Our target is a phospholipase D from Hyphomicrobiales, and our binder is a nanobody. The site spans strands, loops and parts of helices, with a hydrophobic patch flanked by charged side chains. Every structure and binding effect here is predicted; none is measured.

The target's sequence: MRFVIALLLVFANTQSVLATQPVAAKVSVCFTPSEQCEDRIVAEIDRARASIRVQAYGFTSLPIIQALQRAAGRGVEVLAILDKTNERKYSGATLLEAAGIPVWIDYMQSIAHNKIIVIDESLVIGGSYNYTAAAQRRNAENVTFIDGREVAREFLANWDSRLKASRAFEGPNSVSNKEAN

The starting nanobody: QLQLQESGPGLVKPSETLSLTCTVSGGSVGDSLYAWGWIRQPPGKGLEWIGHIYFGGSTNYNPSLENRVTISVDTSKNQFSLKLSSVTAADTAVYYCARGDVTRLLRGAEGYDYRGQGTLVTVSS

A model of the two together, with the target as the first chain:
């Protein structure tokens, strides 16, 4: 029915994403340990203007966490979904929360294993690189920078799906945690 | 049947603090899928986003207002509030509280799916 479709014009765009064929994008890659991939990730975060979505398993890199904090300080809408191994008193999750960045824990799967940052709904940073010092200094990793709005929409749709299967991180600054103290 | 109701003084003196409360019924301010926000419309102007607060107390504010704005939540009363300090006549506006789906707030000005009826606040001697 055309009138239901009018309410779901955003929905029609969603159908497009769900049924997508391969799409063109500009792609560059970075490999560790020989290249400075952590620096490239930080640089892209520092260039963000509107939004950053994070999905992470290993999340301990201070340079990356600090870049996210700087983005939030600029008014960029930074949101993060982290694996349950980050539910700790002293963690990257706690550092994000302290900077006013909302954090969720993706707990429904055995491992939330994505290593994804989506910037400004247009740039996807992916690959094997956990956001850790080891990924830059000791591991052989790839980082893929995908500049394409259609690809970014697919990753954002998955981010939204994981959010609905996640729970709020309850760190020291949470309302529930404050009342318990 | 979500309802949002603004309350607070309709008149505030210059240099004082504007303070508004939004009472939420038919939903929870603690629901992590939503952020709770304030917007305003000065006379003869468009809507201006003030800021919003997430489930854990984290906030994001309009950079032009951020040094004067505090948004807070009281989960025991199912309310959230706005304080705007050092007001001037330029802060005269209709103020609305609003709810937004977290995933929609990042896609433009239409991220709020519910708002209150609005309350006029006049800054005047």
């Amino acid at each position: 029915m055309r009138f239901v479709i009018a309410l779901l014009l955003v929905f029609a765009n969603t159908q497009s994403v769900l049924a997508t064929q391969p799409v063109a994008a500009k792609v560059s890659v970075c490999f560790t340990p020989s290249e400075q991939c952590e620096d490239r990730i930080v640089a892209e975060i520092d260039r963000a203007r509107a939004s950053i979505r994070v999905q992470a398993y290993g999340f301990t890199s201070l340079p990356i966490i600090q870049a996210l904090q700087r983005a939030a300080g600029r008014g960029v809408e930074v949101l993060a979904i982290l694996d349950k191994t980050n539910e700790r008193k002293y963690s990257g999750a706690t550092l994000l929360e302290a900077a006013g960045i909302p954090v969720w824990i993706d707990y429904m799967q055995s491992i939330a294993h994505n290593k994804i940052i989506v910037i400004d709904e247009s740039l996807v940073i992916g690959g094997s690189y956990n956001y850790t010092a080891a990924a830059q200094r000791r591991n052989a990793e790839n980082v893929t920078f995908i500049d394409g709005r259609e690809v970014a929409r697919e990753f954002l749709a998955n981010w939204d799906s994981r959010l609905k299967a996640s729970r709020a991180f309850e760190g020291p600054n949470s309302v529930s945690n404050k009342e318990a103290n | 049947q979500l309802q949002l109701q603004e309350s607070g003084p309709g008149l505030v003196k210059p240099s004082e603090t504007l303070s508004l409360t939004c009472t939420v019924s038919g939903g929870s301010v603690g629901d992590s899928l939503y952020a709770w926000g304030w917007i305003r419309q000065p006379p003869g102007k468009g809507l201006e986003w003030i800021g919003h607060i997430y489930f854990g107390g984290s906030t994001n504010y309009n950079p032009s207002l951020e040094n004067r704005v505090t948004i807070s939540v009281d989960t025991s009363k199912n309310q959230f509030s706005l304080k705007l300090s050092s007001v001037t006549a330029a802060d005269t506006a209709v103020y609305y509280c609003a709810r937004g789906d977290v995933t929609r707030l990042l896609r433009g000005a239409e991220g709020y799916d519910y708002r209150g009826q609005g309350t006029l606040v006049t800054v005047s001697s």

Numbering is sequential along each chain, not by an antibody scheme. Mutations always belong to the binder.

At the start, CDR2 residues His52, Tyr54 and Asn60 hydrogen-bond to target Glu77. CDR1 reaches target Trp104 and Leu163, while Arg107 in CDR3 forms a salt bridge with target Asp160. This design is the current lead.

We begin in CDR2 with Phe55His and Asn60Leu. In silico, affinity declines relative to the current lead. Phe55 lay against target Trp104 and Ala168, a surface that may suit polar histidine less, and leucine cannot make Asn60's hydrogen bond. The variant has no reliable pose to separate these explanations.

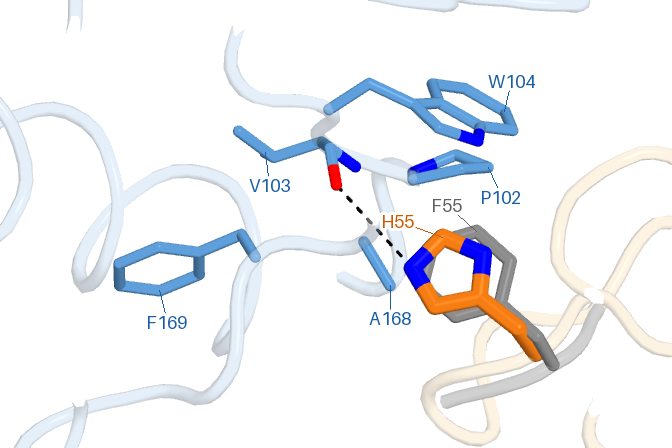
Phe55His near target Trp104 and Ala168, with the old side chain gray, the new one orange and target residues blue. In every panel, a dashed line is a polar contact in that particular model; the text counts only contacts that most of the models share.

In the Tyr54Arg and Ser58Lys variant, predicted recognition is far poorer. Its placement is uncertain, but the original CDR2 residues covered target Leu79, Pro102 and Gly100, probably poor surroundings for long, charged side chains.

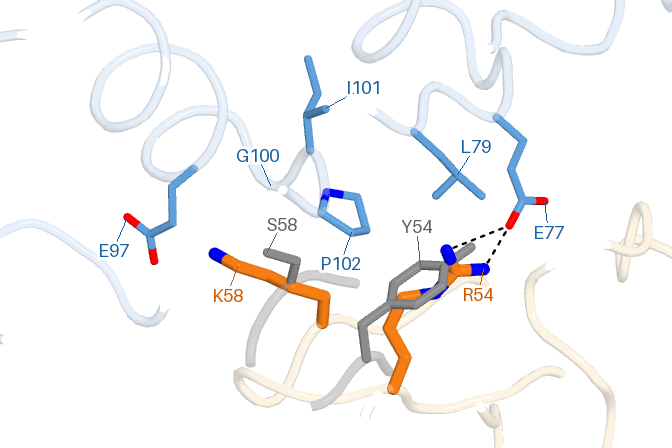
Tyr54Arg and Ser58Lys near target Glu77, Leu79, Gly100 and Pro102.

Modelling places Ser32Val with Leu106Glu far below the current lead, without a trustworthy pose. Ser32 bonded to target Trp104 through its backbone, which valine could also do. Leu106 rested on target Arg53 and Leu79, so glutamate may put charge where hydrophobic packing was useful.

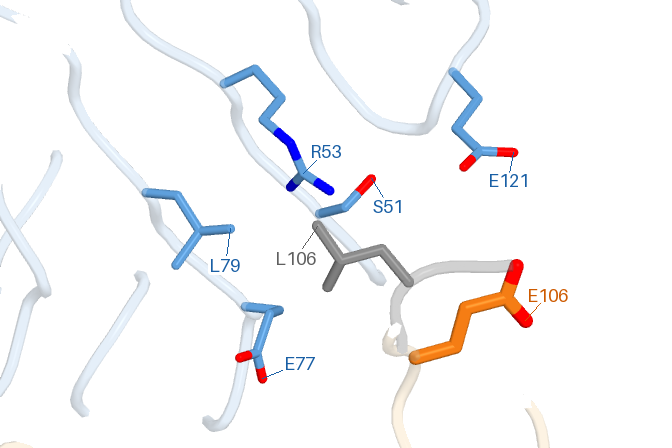
Leu106Glu, overlaid on the earlier pose, near target Arg53, Glu77 and Leu79.

Ser32Phe with Gly56Leu is worth a look, because it is predicted to impair binding. Both add bulk, one at target Trp104 and the other where glycine only grazed the target's tail. Crowding is plausible, though no dependable structure shows it.

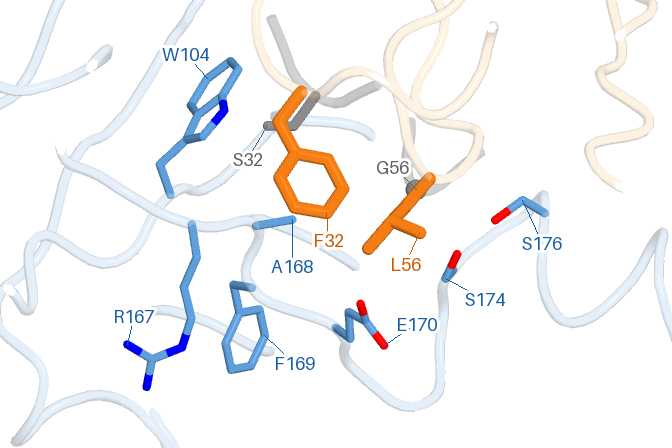
Ser32Phe and Gly56Leu near target Trp104, Ala168 and Ser174.

With Ser58His and Asn60Leu in place, the modelled binder appears to outbind the current lead by a wide margin. Serine touched only target Gly100; histidine also reaches target Pro102 and hydrogen-bonds to Glu97. Leu60 trades a hydrogen bond for packing along target Gly75, Val76 and Glu77. Elsewhere, binder Phe55 gains target Pro102, and binder Leu105 gains target Ala50 and Glu77.

Broader coverage probably explains the gain. Notice that Asn60Leu also appeared in a losing pair, so we cannot credit either mutation alone. We carry both forward.

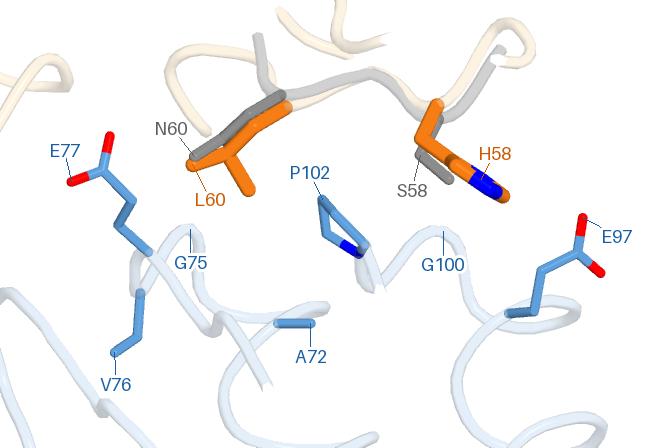
Ser58His and Asn60Leu near target Val76, Glu77, Glu97 and Gly100.

Next come Trp36Phe in CDR1 and Gly108Arg in CDR3, and computed affinity improves over the current lead. Neither position steadily touches the target, before or after. However, binder Arg107 gains packing and a backbone hydrogen bond at target Glu77, suggesting an indirect effect on loop shape. Both mutations join the current lead.

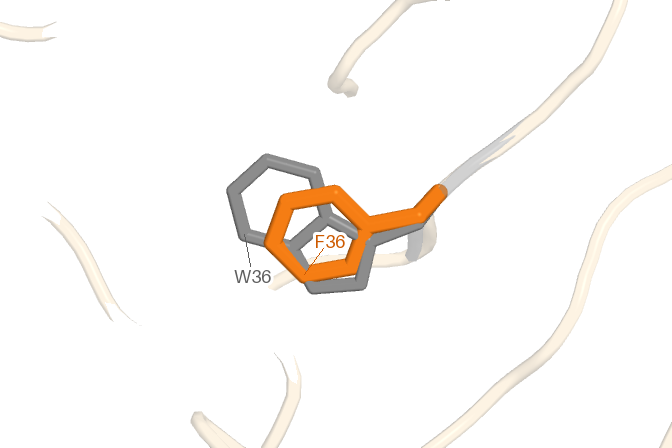
Trp36Phe, with no target residue close enough to draw.

In the Phe36Trp and Thr103Ser variant, predicted recognition is poorer. The restored tryptophan makes no steady contact, and serine meets target Asp160 just as threonine did. Binder Arg104 even gains a backbone hydrogen bond, so the contacts don't explain this loss.

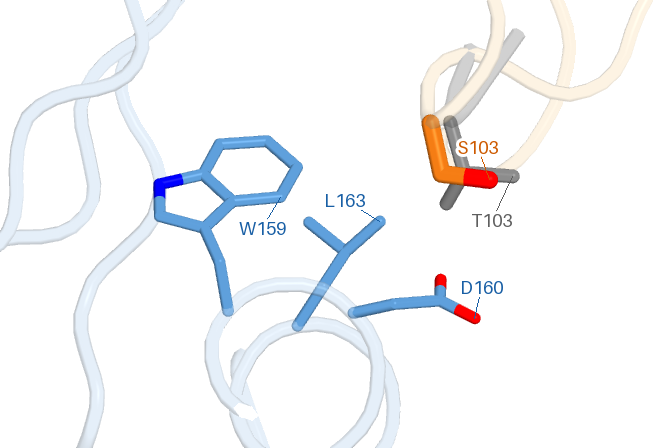
Thr103Ser near target Trp159, Asp160 and Leu163.

The calculation puts Phe55Lys with Leu60Tyr far below the current lead. Tyrosine still packs and adds a hydrogen bond to target Val78's backbone. Lysine, though, abandons target Pro102, Trp104 and Ala168, and uncovering that hydrophobic patch may outweigh the new bond.

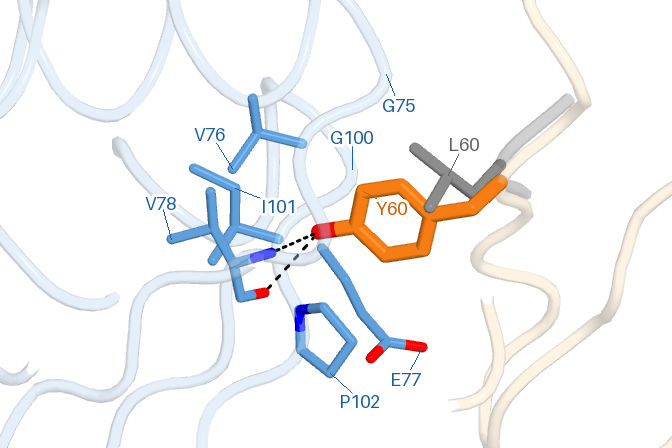
Leu60Tyr near target Val76, Glu77, Val78 and Pro102.

Now look at Leu105Pro with Leu106Phe, which is expected to impair binding severely. Leu105 touched target Ala50 and Glu77, and Leu106's backbone bonded to that glutamate. Neither replacement holds a contact, and binder Arg107 loses its hydrogen bonds. Proline's rigidity or phenylalanine's bulk may distort CDR3.

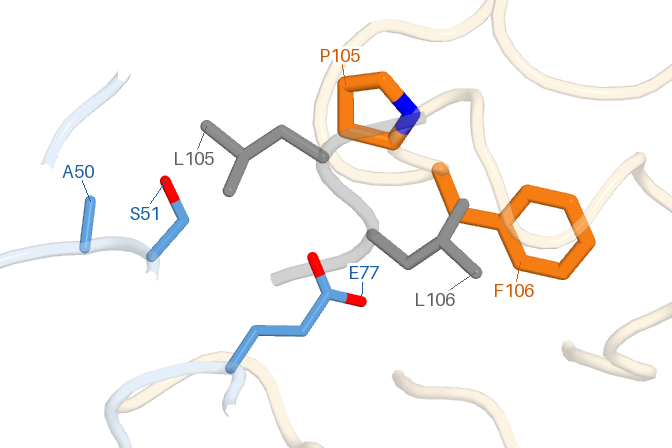
Leu105Pro and Leu106Phe near target Ala50, Ser51 and Glu77.

With His58Tyr and Val102Met, the binder is predicted to underperform the current lead badly. Tyrosine keeps the packing but loses the hydrogen bond to target Glu97. Methionine, in CDR3, retains target Trp104 and adds Leu79. Perhaps histidine's bonding geometry matters more than the extra packing.

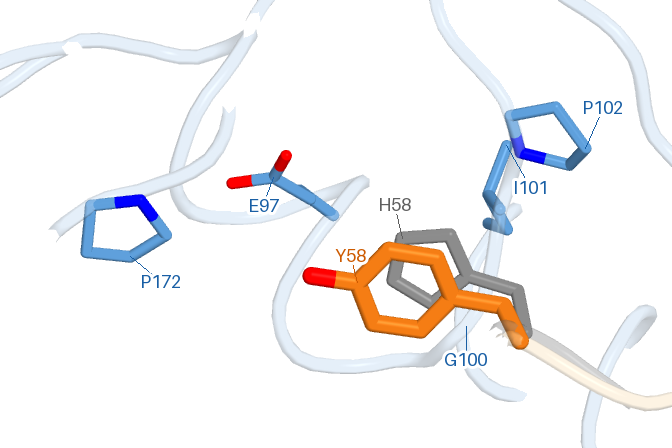
His58Tyr near target Glu97, Gly100 and Pro102.

For Leu106Pro with Arg107Ser, affinity in silico falls sharply. Proline has no backbone NH to donate, and this position's bond to target Glu77 disappears. Arginine reached the backbone of target Arg49 and Gly75; serine, presumably too short, makes no lasting contact.

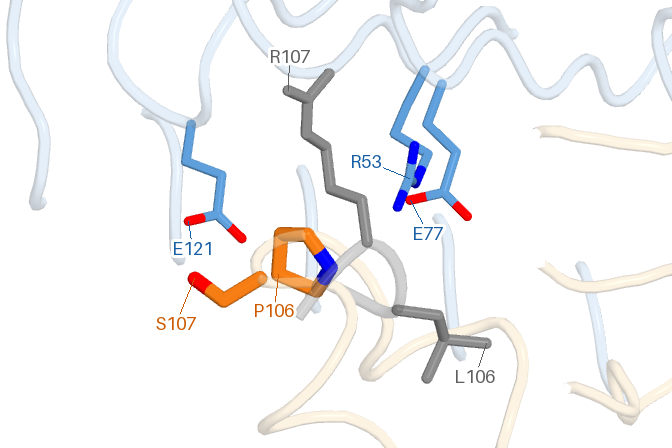
Leu106Pro and Arg107Ser near target Arg53, Glu77 and Glu121, with the old binder overlaid on the new pose.

In the Leu33Gly and Arg107Tyr variant, modelled recognition is far poorer. Glycine gives up CDR1's contact with target Leu163. Tyrosine keeps arginine's contacts at target Ala50 and Glu77 but not its bonds to Arg49 and Gly75, suggesting that filling the space is insufficient.

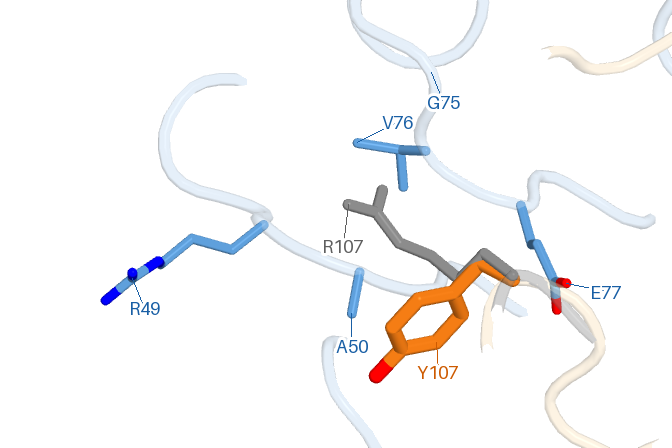
Arg107Tyr near target Arg49, Ala50, Gly75 and Glu77.

Prediction places Tyr54Glu with Arg104Gln far below the current lead, with no convincing pose. Arg104 only brushed the target, whereas Tyr54 covered target Leu79 and Pro102. Glutamate would sacrifice that ring and might repel target Glu77.

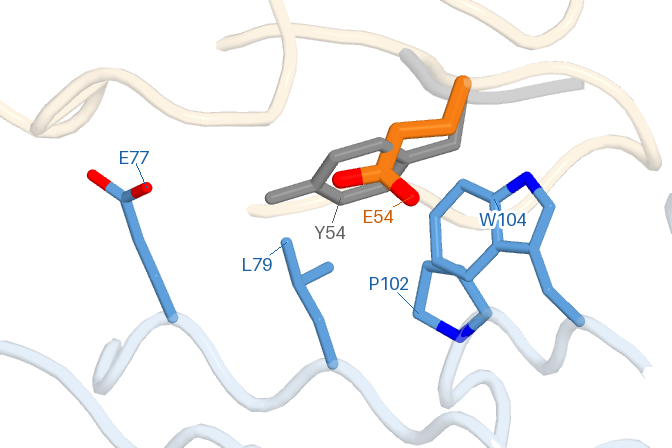
Tyr54Glu, overlaid on the earlier pose, near target Glu77, Leu79 and Pro102.

Consider Ala35Val with Leu106Phe, which impairs predicted binding. Position 35 in CDR1 has no steady contact either way. Phenylalanine again lacks the backbone bond to target Glu77, and binder Leu105 loses its packing, hinting that CDR3 can be unsettled without a proline.

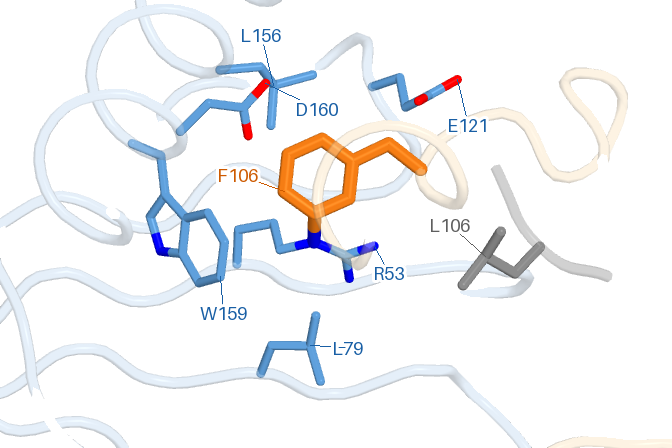
Leu106Phe near target Arg53, Leu79 and Trp159, with the old binder overlaid on the new pose.

With Phe55Met and Arg107His, the modelled binder falls far short of the current lead. Methionine keeps target Ala168 but loses Pro102 and Trp104, which probably prefer a flat ring. Histidine hydrogen-bonds to target Glu77, yet misses the target backbone that the longer arginine reached.

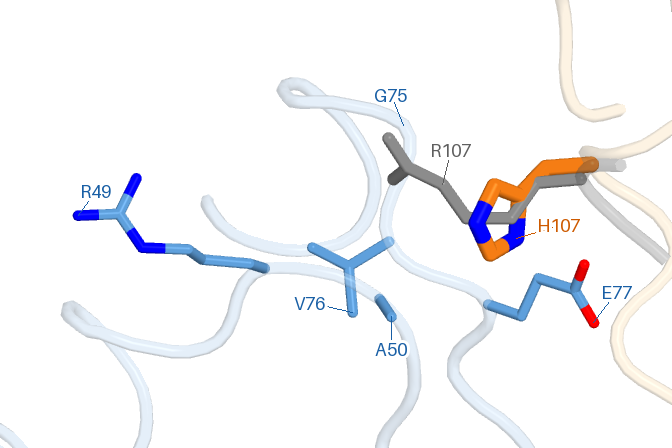
Arg107His near target Arg49, Gly75 and Glu77.

For Leu33Arg with Tyr61Lys, computed affinity declines. Position 61 in CDR2 only skims target Gly75, before and after. The likelier cost is at position 33, where arginine fails to replace leucine's hydrophobic contact with target Leu163.

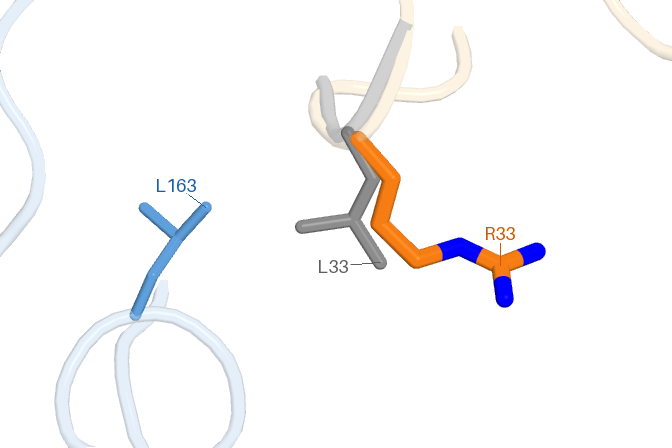
Leu33Arg near target Leu163.

In the Tyr54Lys and Leu60Ala variant, predicted recognition is far poorer. Lysine forms a salt bridge with target Glu77 but leaves Leu79 and Pro102, while little alanine loses leucine's packing. A charge pair apparently cannot repay that much lost surface.

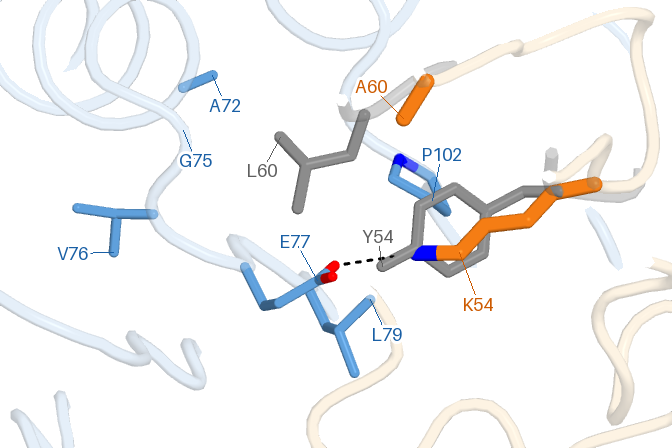
Tyr54Lys and Leu60Ala near target Val76, Glu77, Leu79 and Pro102.

Modelling ranks Ser32Val with Leu106His far below the current lead. Valine swaps serine's side-chain bond to target Trp104 for a backbone bond and touches Ala168. Histidine keeps the bond to target Glu77 and adds one to Glu121. But binder Leu105 and Arg107 both lose packing, which may outweigh those gains.

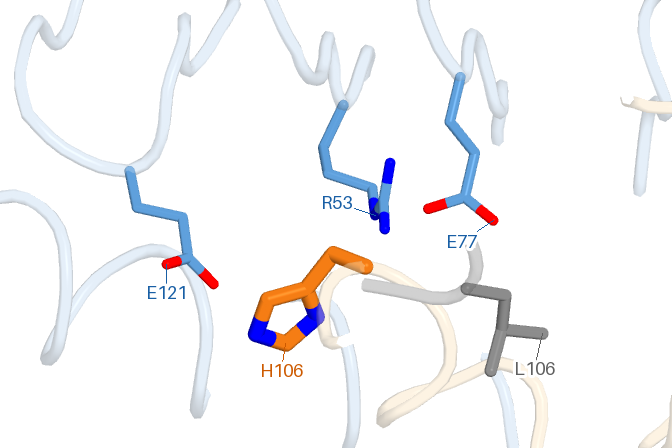
Leu106His near target Arg53, Glu77 and Glu121.

The best design therefore carries Trp36Phe, Ser58His, Asn60Leu and Gly108Arg. It is predicted to bind far better than the start, with a confidently modelled interface.

Its sequence: QLQLQESGPGLVKPSETLSLTCTVSGGSVGDSLYAFGWIRQPPGKGLEWIGHIYFGGHTLYNPSLENRVTISVDTSKNQFSLKLSSVTAADTAVYYCARGDVTRLLRRAEGYDYRGQGTLVTVSS

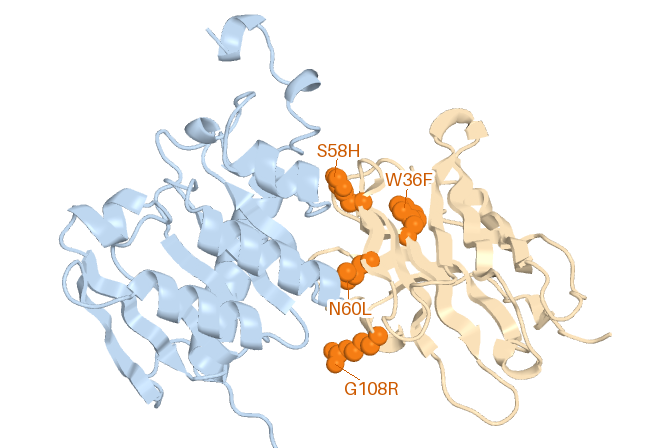
The final complex, target pale blue and binder pale orange, with side chains that differ from the start as orange spheres.

So what does this target want? Mutations came in pairs, so individual preferences remain inferences. In CDR2, the predictions favor aromatic Tyr54 and Phe55 over the target's Leu79, Pro102 and Trp104, a hydrogen-bonding His58 at target Glu97, and hydrophobic Leu60 along target Gly75 to Glu77. In CDR1, they favor small, polar Ser32 at target Trp104 and Leu33 against target Leu163.

In CDR3, they favor Leu105 and Leu106 holding the loop against target Glu77, with long Arg107 donating hydrogen bonds to the target's backbone. Binder Phe36 and Arg108 may together support that arrangement. The predictions argue against charges on the hydrophobic patch, proline or rings at binder positions 105 to 107, and new polar contacts bought at the expense of existing packing.